# Editing a minibinder against a DUF4145 protein

The starting design was a 64-residue minibinder that laid its second strand along a strand of the target, a DUF4145 domain-containing protein from Pseudoxanthomonas.

Target sequence: MQPIGQSYDYQEFYTPEYFDPSPALIIVPEQCKSEVRSELKMAFAHAWGDPTSSSAHIRTATERLLDQLRIQKSVTAKGKRQRLTLHRRIELLSVKNPEASELLLAVKWIGNAGVHSGALTQQEVIDALDLLEGALSSLFDPHANRVKVLAKRINKRRGP

Starting design: DTVTLETPAGAKIVLRKEPSRSGRITLTLPELFDLIDDAYAAGDLSEESHRTLRQILEAFAAAQ

Backbone model:
Amino acid sequence: MQPIGQSYDYQEFYTPEYFDPSPALIIVPEQCKSEVRSELKMAFAHAWGDPTSSSAHIRTATERLLDQLRIQKSVTAKGKRQRLTLHRRIELLSVKNPEASELLLAVKWIGNAGVHSGALTQQEVIDALDLLEGALSSLFDPHANRVKVLAKRINKRRGP
Amino acid sequence: DTVTLETPAGAKIVLRKEPSRSGRITLTLPELFDLIDDAYAAGDLSEESHRTLRQILEAFAAAQ
Repeated sequence: MQPIGQSYDYQEFYTPEYFDPSPALIIVPEQCKSEVRSELKMAFAHAWGDPTSSSAHIRTATERLLDQLRIQKSVTAKGKRQRLTLHRRIELLSVKNPEASELLLAVKWIGNAGVHSGALTQQEVIDALDLLEGALSSLFDPHANRVKVLAKRINKRRGP
Repeated sequence: DTVTLETPAGAKIVLRKEPSRSGRITLTLPELFDLIDDAYAAGDLSEESHRTLRQILEAFAAAQ
């Protein structure tokens, strides 16, 4: 039971639901083109009060990222053009960057769970953004990634 | 019970008033200032964005 007292009753509390401009919730490499950046800005803006909308923007940002990377959008089968699913496009990325592909696949599964449940939590959106940040780092900061791989190999082998 | 705080240029903060702290992030007005100040210090807001959000919150605080 809450204590009876005017100091507790005088405080007003707010849940932020939207910011524009919005704080960035992850590092967005400068290599990301405007189409990716625009969707991420909307994801950041909605992450506070509308995790489902934020997740939709994260999914679209992922699609725009794959477009920027020139990942195939469609195939021709039996003389007819068929669009590839997001899942298949992420799998195609694995040829070039398996680490980013794995991270983006996880982002996709979080977003899919929200569509099915209808109730994505703020923490799940933050998790998806963290995974996306990892994918972006792998794609656009290869020196930092090479250093991490080198350190991991040395530590595993306990020597050069 | 939401409050929309907007500038003529279209910058905006939307807040929901709460009777008490809940399971979501629930902040007092000073804590809202801390949120955007901390974001600026961390490099997550540009100087211009930080100034804009502070101006919105300062106007709201003055109207309370």

Backbone hydrogen bonds tied binder K12, V14, R16, E18 and L27 to the target stretch from F13 to D20. The binder's helices covered target Y14, F19, P21 and P23, while binder D44 met target A24.

All structures and effects were computed, not measured, by comparing predicted interfaces. Each trial altered the best design so far, called the incumbent.

## Trial 1: T26->I and A39->S

The changes evaluated were T26->I and A39->S, and the result was a tighter predicted binder than the starting design. In a binder loop, T26 had only grazed target F13, Y14 and T15, whereas the more hydrophobic isoleucine packed against F13. In the first helix, serine kept alanine's contact with target P23. Neither change could be credited separately, and both were carried forward.

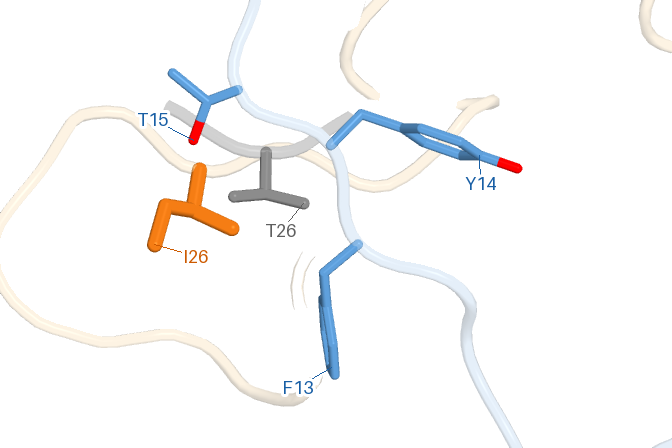
T26->I beside target F13, Y14 and T15, with the old side chain gray, the new one orange and target residues blue. Throughout, dashed lines are the polar contacts of just the one model drawn; only those that persist from model to model count as bonds in the text.

## Trial 2: K12->E

Judged against the incumbent, the K12->E variant had a looser predicted hold. This strand position still touched target Y18 and bonded to the backbone of target D20, but binder L27 and L32 lost target P16. Placing a negative charge near D20 may have been unfavorable. Lysine stayed.

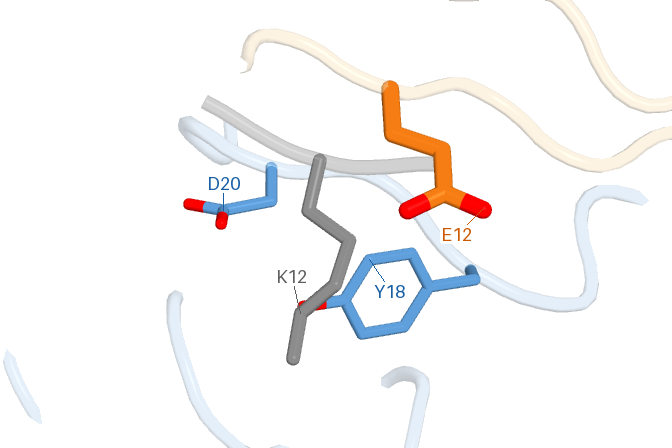
K12->E with target Y18 and D20.

## Trial 3: D44->F

The D44->F variant performed worse than the incumbent in the prediction. The loop's new ring reached beyond target A24 to target V28, R37, K41 and F44, but aspartate's backbone hydrogen bond to A24 disappeared. Binder L27 and L53 also lost target P16 and F19, respectively. These losses may have outweighed the added packing, and the change was set aside.

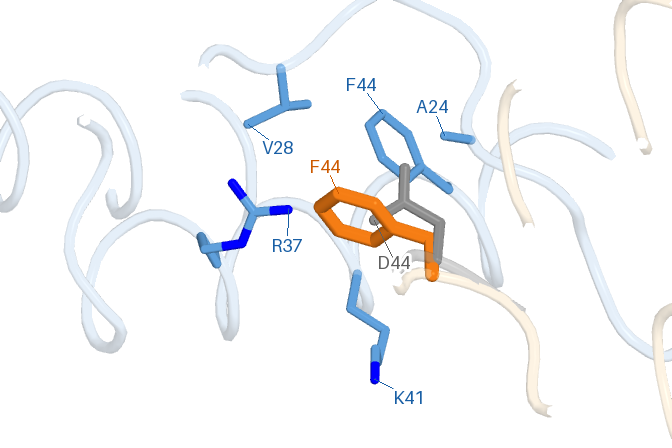
D44->F with target A24, V28, R37, K41 and F44, the old binder laid onto the new pose.

## Trial 4: S20->V and L32->K

Relative to the incumbent, S20->V with L32->K seemed to strongly disfavor complex formation, and no reliable pose emerged. Binder S20 had scarcely met target F13, while L32, in the first helix, had rested on target Y14 and P16. Burying a charge there was the likelier problem, though it was not tested alone. Both changes were dropped.

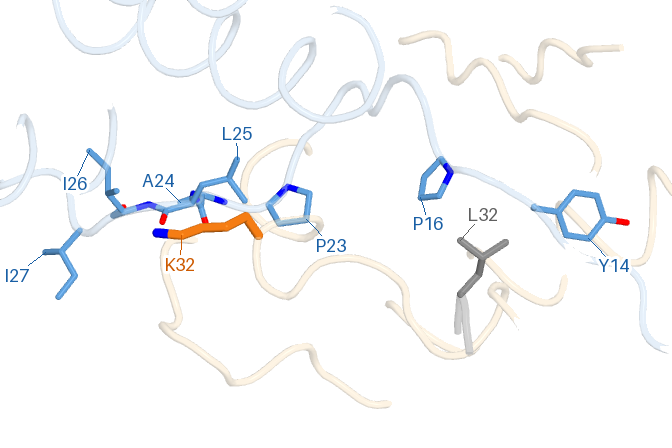
L32->K laid onto the earlier pose, near target Y14, P16 and P23 through I27.

## Trial 5: S20->E and D44->F

For the variant with S20->E and D44->F, the predicted strength of binding grew. The phenylalanine again lay against target A24, V28, R37, K41 and F44. Binder R24 gained a salt bridge to target D130, and binder L32 shifted from target P16 to F19.

Only S20->E distinguished this variant from trial 3, so it evidently helped when the phenylalanine was present. Its own contacts did not explain why, since glutamate, like serine, merely brushed target F13. The pair entered the incumbent.

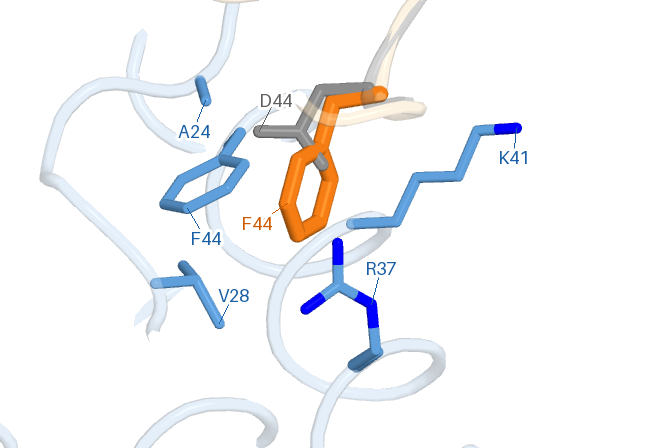
D44->F with target A24, V28, R37, K41 and F44, the old binder laid onto the new pose.

## Trial 6: K12->E

K12->E, made on the new incumbent, was classified as reducing predicted affinity. Contacts with target Y18 and D20 were unchanged, so a second setback again suggested an electrostatic cause. Lysine was retained.

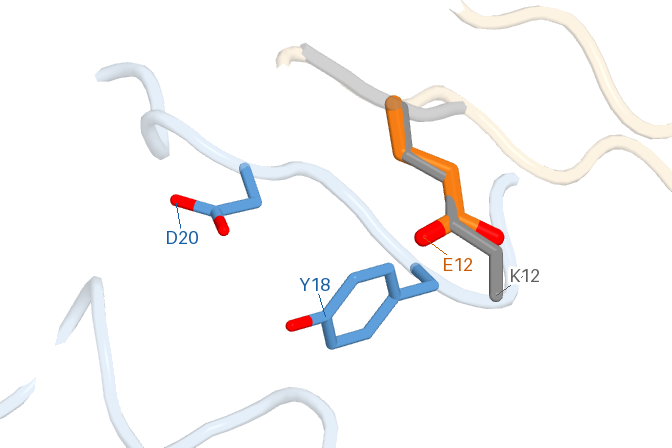
K12->E beside target Y18 and D20.

## Trial 7: K12->E and R21->P

Evaluated together, K12->E and R21->P gave a far looser predicted binder than the incumbent. Position 12 kept its contacts, but proline gave up the packing of binder R21 on target F13, and the nearby salt bridge from binder R24 to target D130 vanished. The drop exceeded that for K12->E alone, suggesting that the loop needed arginine's reach or a less constrained backbone. Neither change was kept.

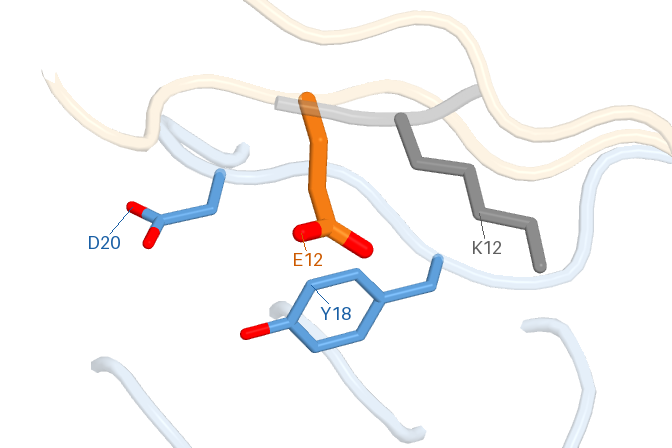
K12->E with target Y18 and D20.

## Trial 8: E18->N

Compared with the incumbent, the E18->N variant's modelled hold was looser. Just beyond the binder's strand, glutamate had packed on target F13 and T15 and hydrogen-bonded to T15. The shorter asparagine kept only the backbone bond to F13 and added a hydrogen bond to target E12. Binder R21 and R24 also lost their target contacts at F13 and D130, so glutamate may have helped position the loop. It stayed.

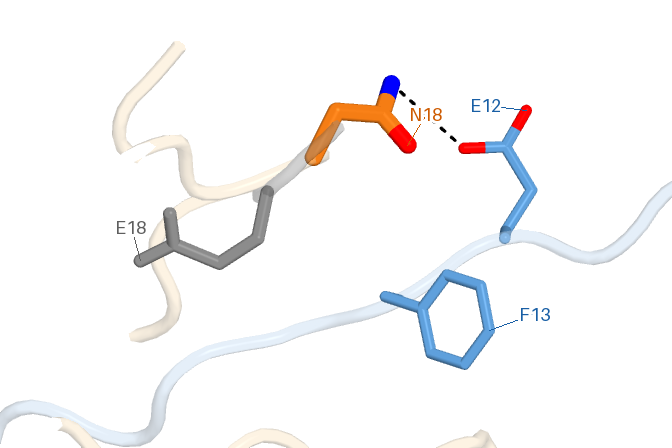
E18->N with target E12 and F13, the old binder laid onto the new pose.

## Trial 9: L27->F

The L27->F variant was predicted to perform on par with the incumbent. The loop residue kept its backbone bond to target Y14 and gained packing on target P16, while binder L32 lost target F19. Gain and loss may have cancelled, and leucine remained.

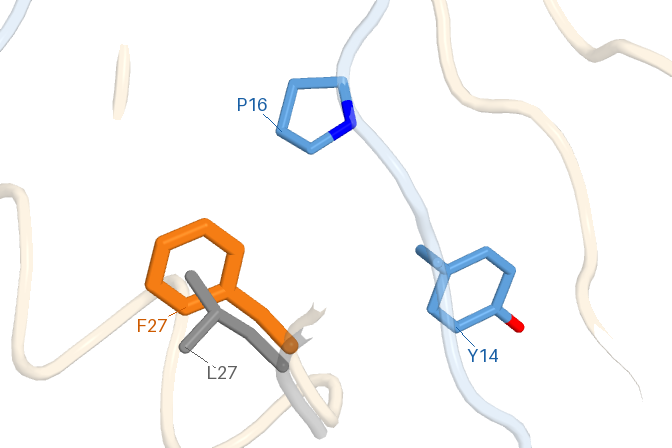
L27->F with target Y14 and P16.

## Trial 10: V14->I and S49->A

V14->I with S49->A seemed to leave modelled complex formation essentially unaffected. Isoleucine, branched like valine and similarly suited to a strand, preserved the backbone bonds and packing with target E17 and Y18. In the second helix, alanine touched target P21 as serine had. The incumbent stood.

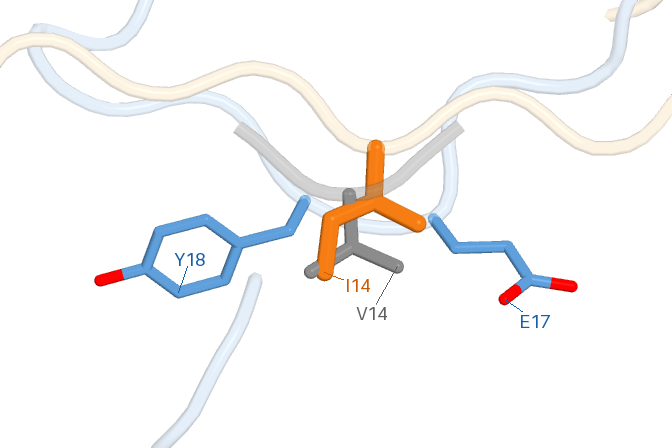
V14->I with target E17 and Y18.

## Trial 11: L15->V and L45->M

With L15->V and L45->M, predicted binding strength shrank sharply. Binder L15 had spanned target Y14 and P16 from the strand, but the shorter valine reached only Y14. Methionine in the loop kept leucine's contact with target P23, and binder L32 lost target F19. A gap at position 15 was a plausible cause, although the pairing left this unproven. Both leucines stayed.

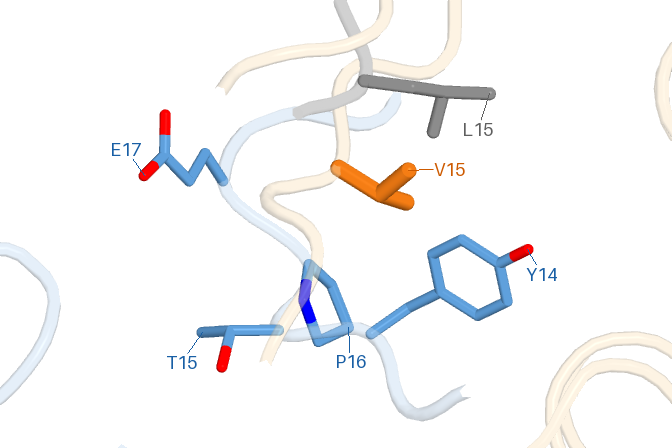
L15->V with target Y14, T15, P16 and E17.

## Trial 12: I26->T

The reversion I26->T was classified as roughly neutral for predicted affinity. Threonine now packed on target F13 as isoleucine had, and added a hydrogen bond to target T15. This hinted that A39->S had mattered more in trial 1, although the surrounding design had since changed. Isoleucine remained in the incumbent.

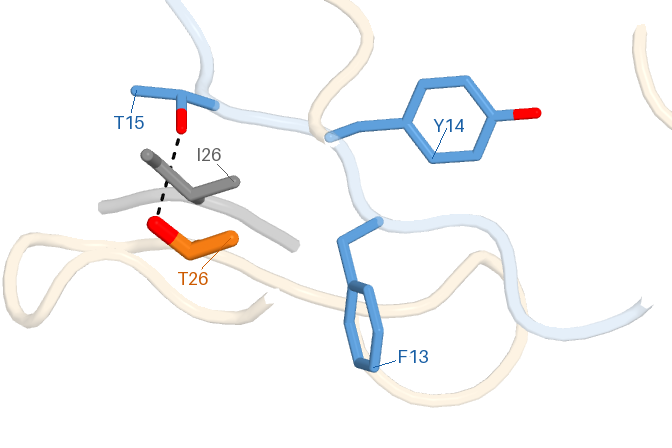
I26->T with target F13, Y14 and T15.

## Trial 13: R16->K and I36->K

The combination of R16->K and I36->K yielded a far looser predicted binder than the incumbent, without a dependable pose. From the strand, binder R16 had bonded to the backbone of target T15 and formed a salt bridge with target E17. Binder I36, in the first helix, had packed on target F19. Lysine preserved the charge at 16 but introduced one at the hydrophobic position 36, making the latter the stronger suspect. Both were discarded.

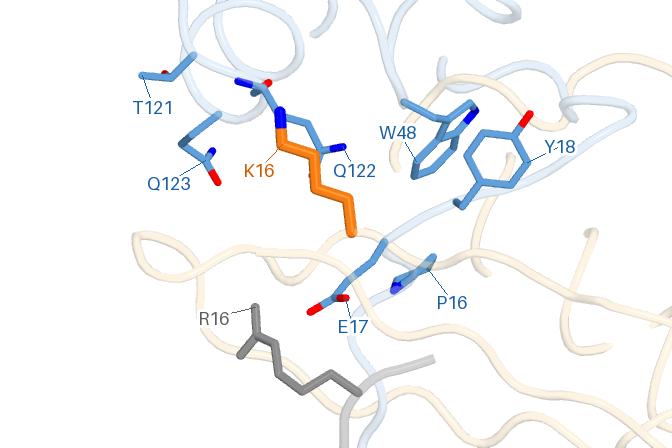
R16->K laid onto the earlier pose, near target P16, E17, Y18, W48 and T121 through Q123.

## Trial 14: I25->L

Judged against the incumbent, the I25->L variant had a firmer predicted hold. Isoleucine in this loop had touched target P16 and I126, whereas leucine touched only I126. The contacts did not explain the gain, though leucine's different branching may have fitted more comfortably. The change was carried forward.

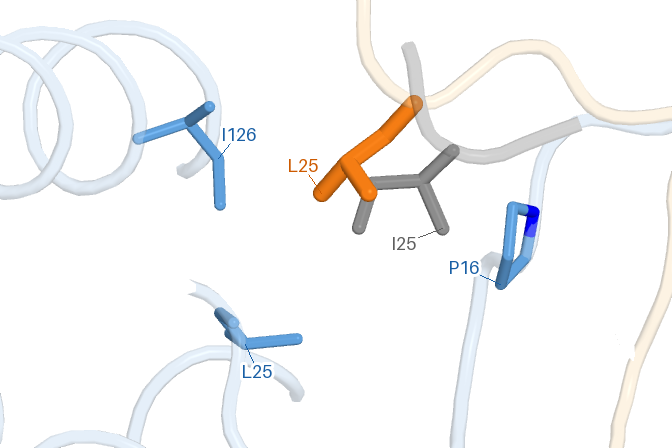
I25->L with target P16, L25 and I126.

## Trial 15: S39->A and F44->D

The variant with S39->A and F44->D performed far worse than the incumbent in the prediction. Alanine still touched target P23 but could not supply serine's hydrogen bond to the backbone of target A24. Aspartate retained only A24 from the ring's broad patch. Binder R24 and L25 also lost target D130 and I126, respectively. The cost could not be divided between the two reversions, and neither was adopted.

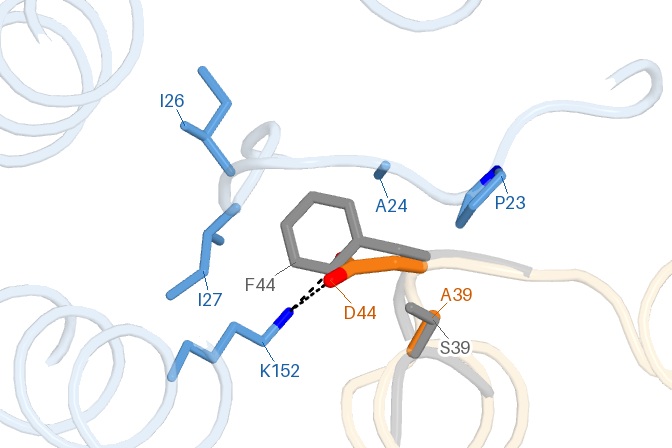
F44->D and S39->A with target P23, A24, I26, I27 and K152, the old binder laid onto the new pose.

## Trial 16: P19->W

Relative to the incumbent, P19->W seemed to make little difference to predicted complex formation. Both residues at this loop position only skimmed target F13, so the large ring apparently found little surface to cover. Proline stayed.

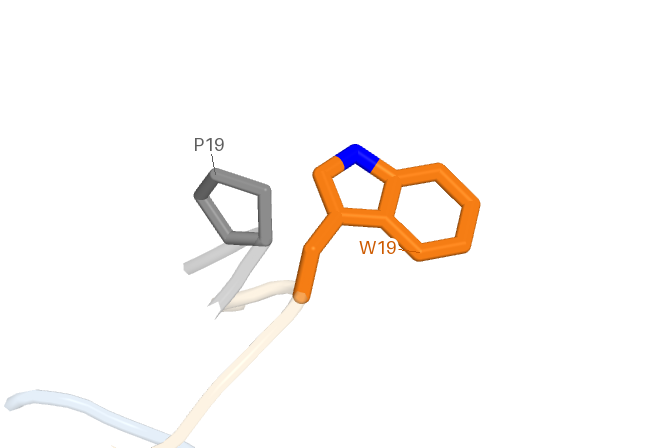
P19->W, with no target residue close enough to be drawn.

## The final design

The best design came from trial 14 and carried S20->E, I25->L, T26->I, A39->S and D44->F. Its predicted binding was far better than the starting design's, with a confidently modelled interface.

Final sequence: DTVTLETPAGAKIVLRKEPERSGRLILTLPELFDLIDDSYAAGFLSEESHRTLRQILEAFAAAQ

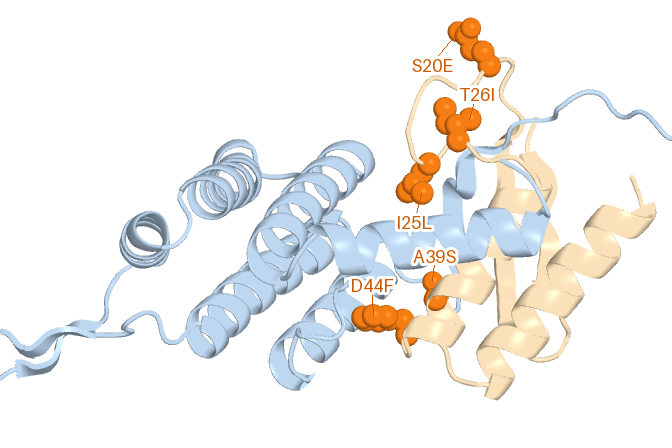
The final complex, with the target pale blue, the binder pale orange and the changed side chains as orange spheres.

## What the target wants

The predictions favored backbone pairing along target F13 to D20, supported by hydrophobic cover for target Y14, P16 and F19 from binder L15, L32 and I36. Around this core, they favored lysine at binder 12 near target D20, glutamate at 18 against target T15, and arginine at 21 against target F13. The arginines at binder 16 and 24 supplied salt bridges to target E17 and D130.

At the edges, the preferred design set binder L25 against target I126, a hydroxyl at binder 39 toward target A24, and an aromatic ring at binder 44 against target V28, R37, K41 and F44. That ring appeared in improved designs only alongside binder E20. Binder positions 14, 19, 26, 27 and 49 tolerated the alternatives tried.

The predictions argued against glutamate at binder 12, asparagine at 18 and proline at 21. Less certainly, because the changes came in pairs, they also disfavored shortening binder L15 or placing a charge at 32 or 36.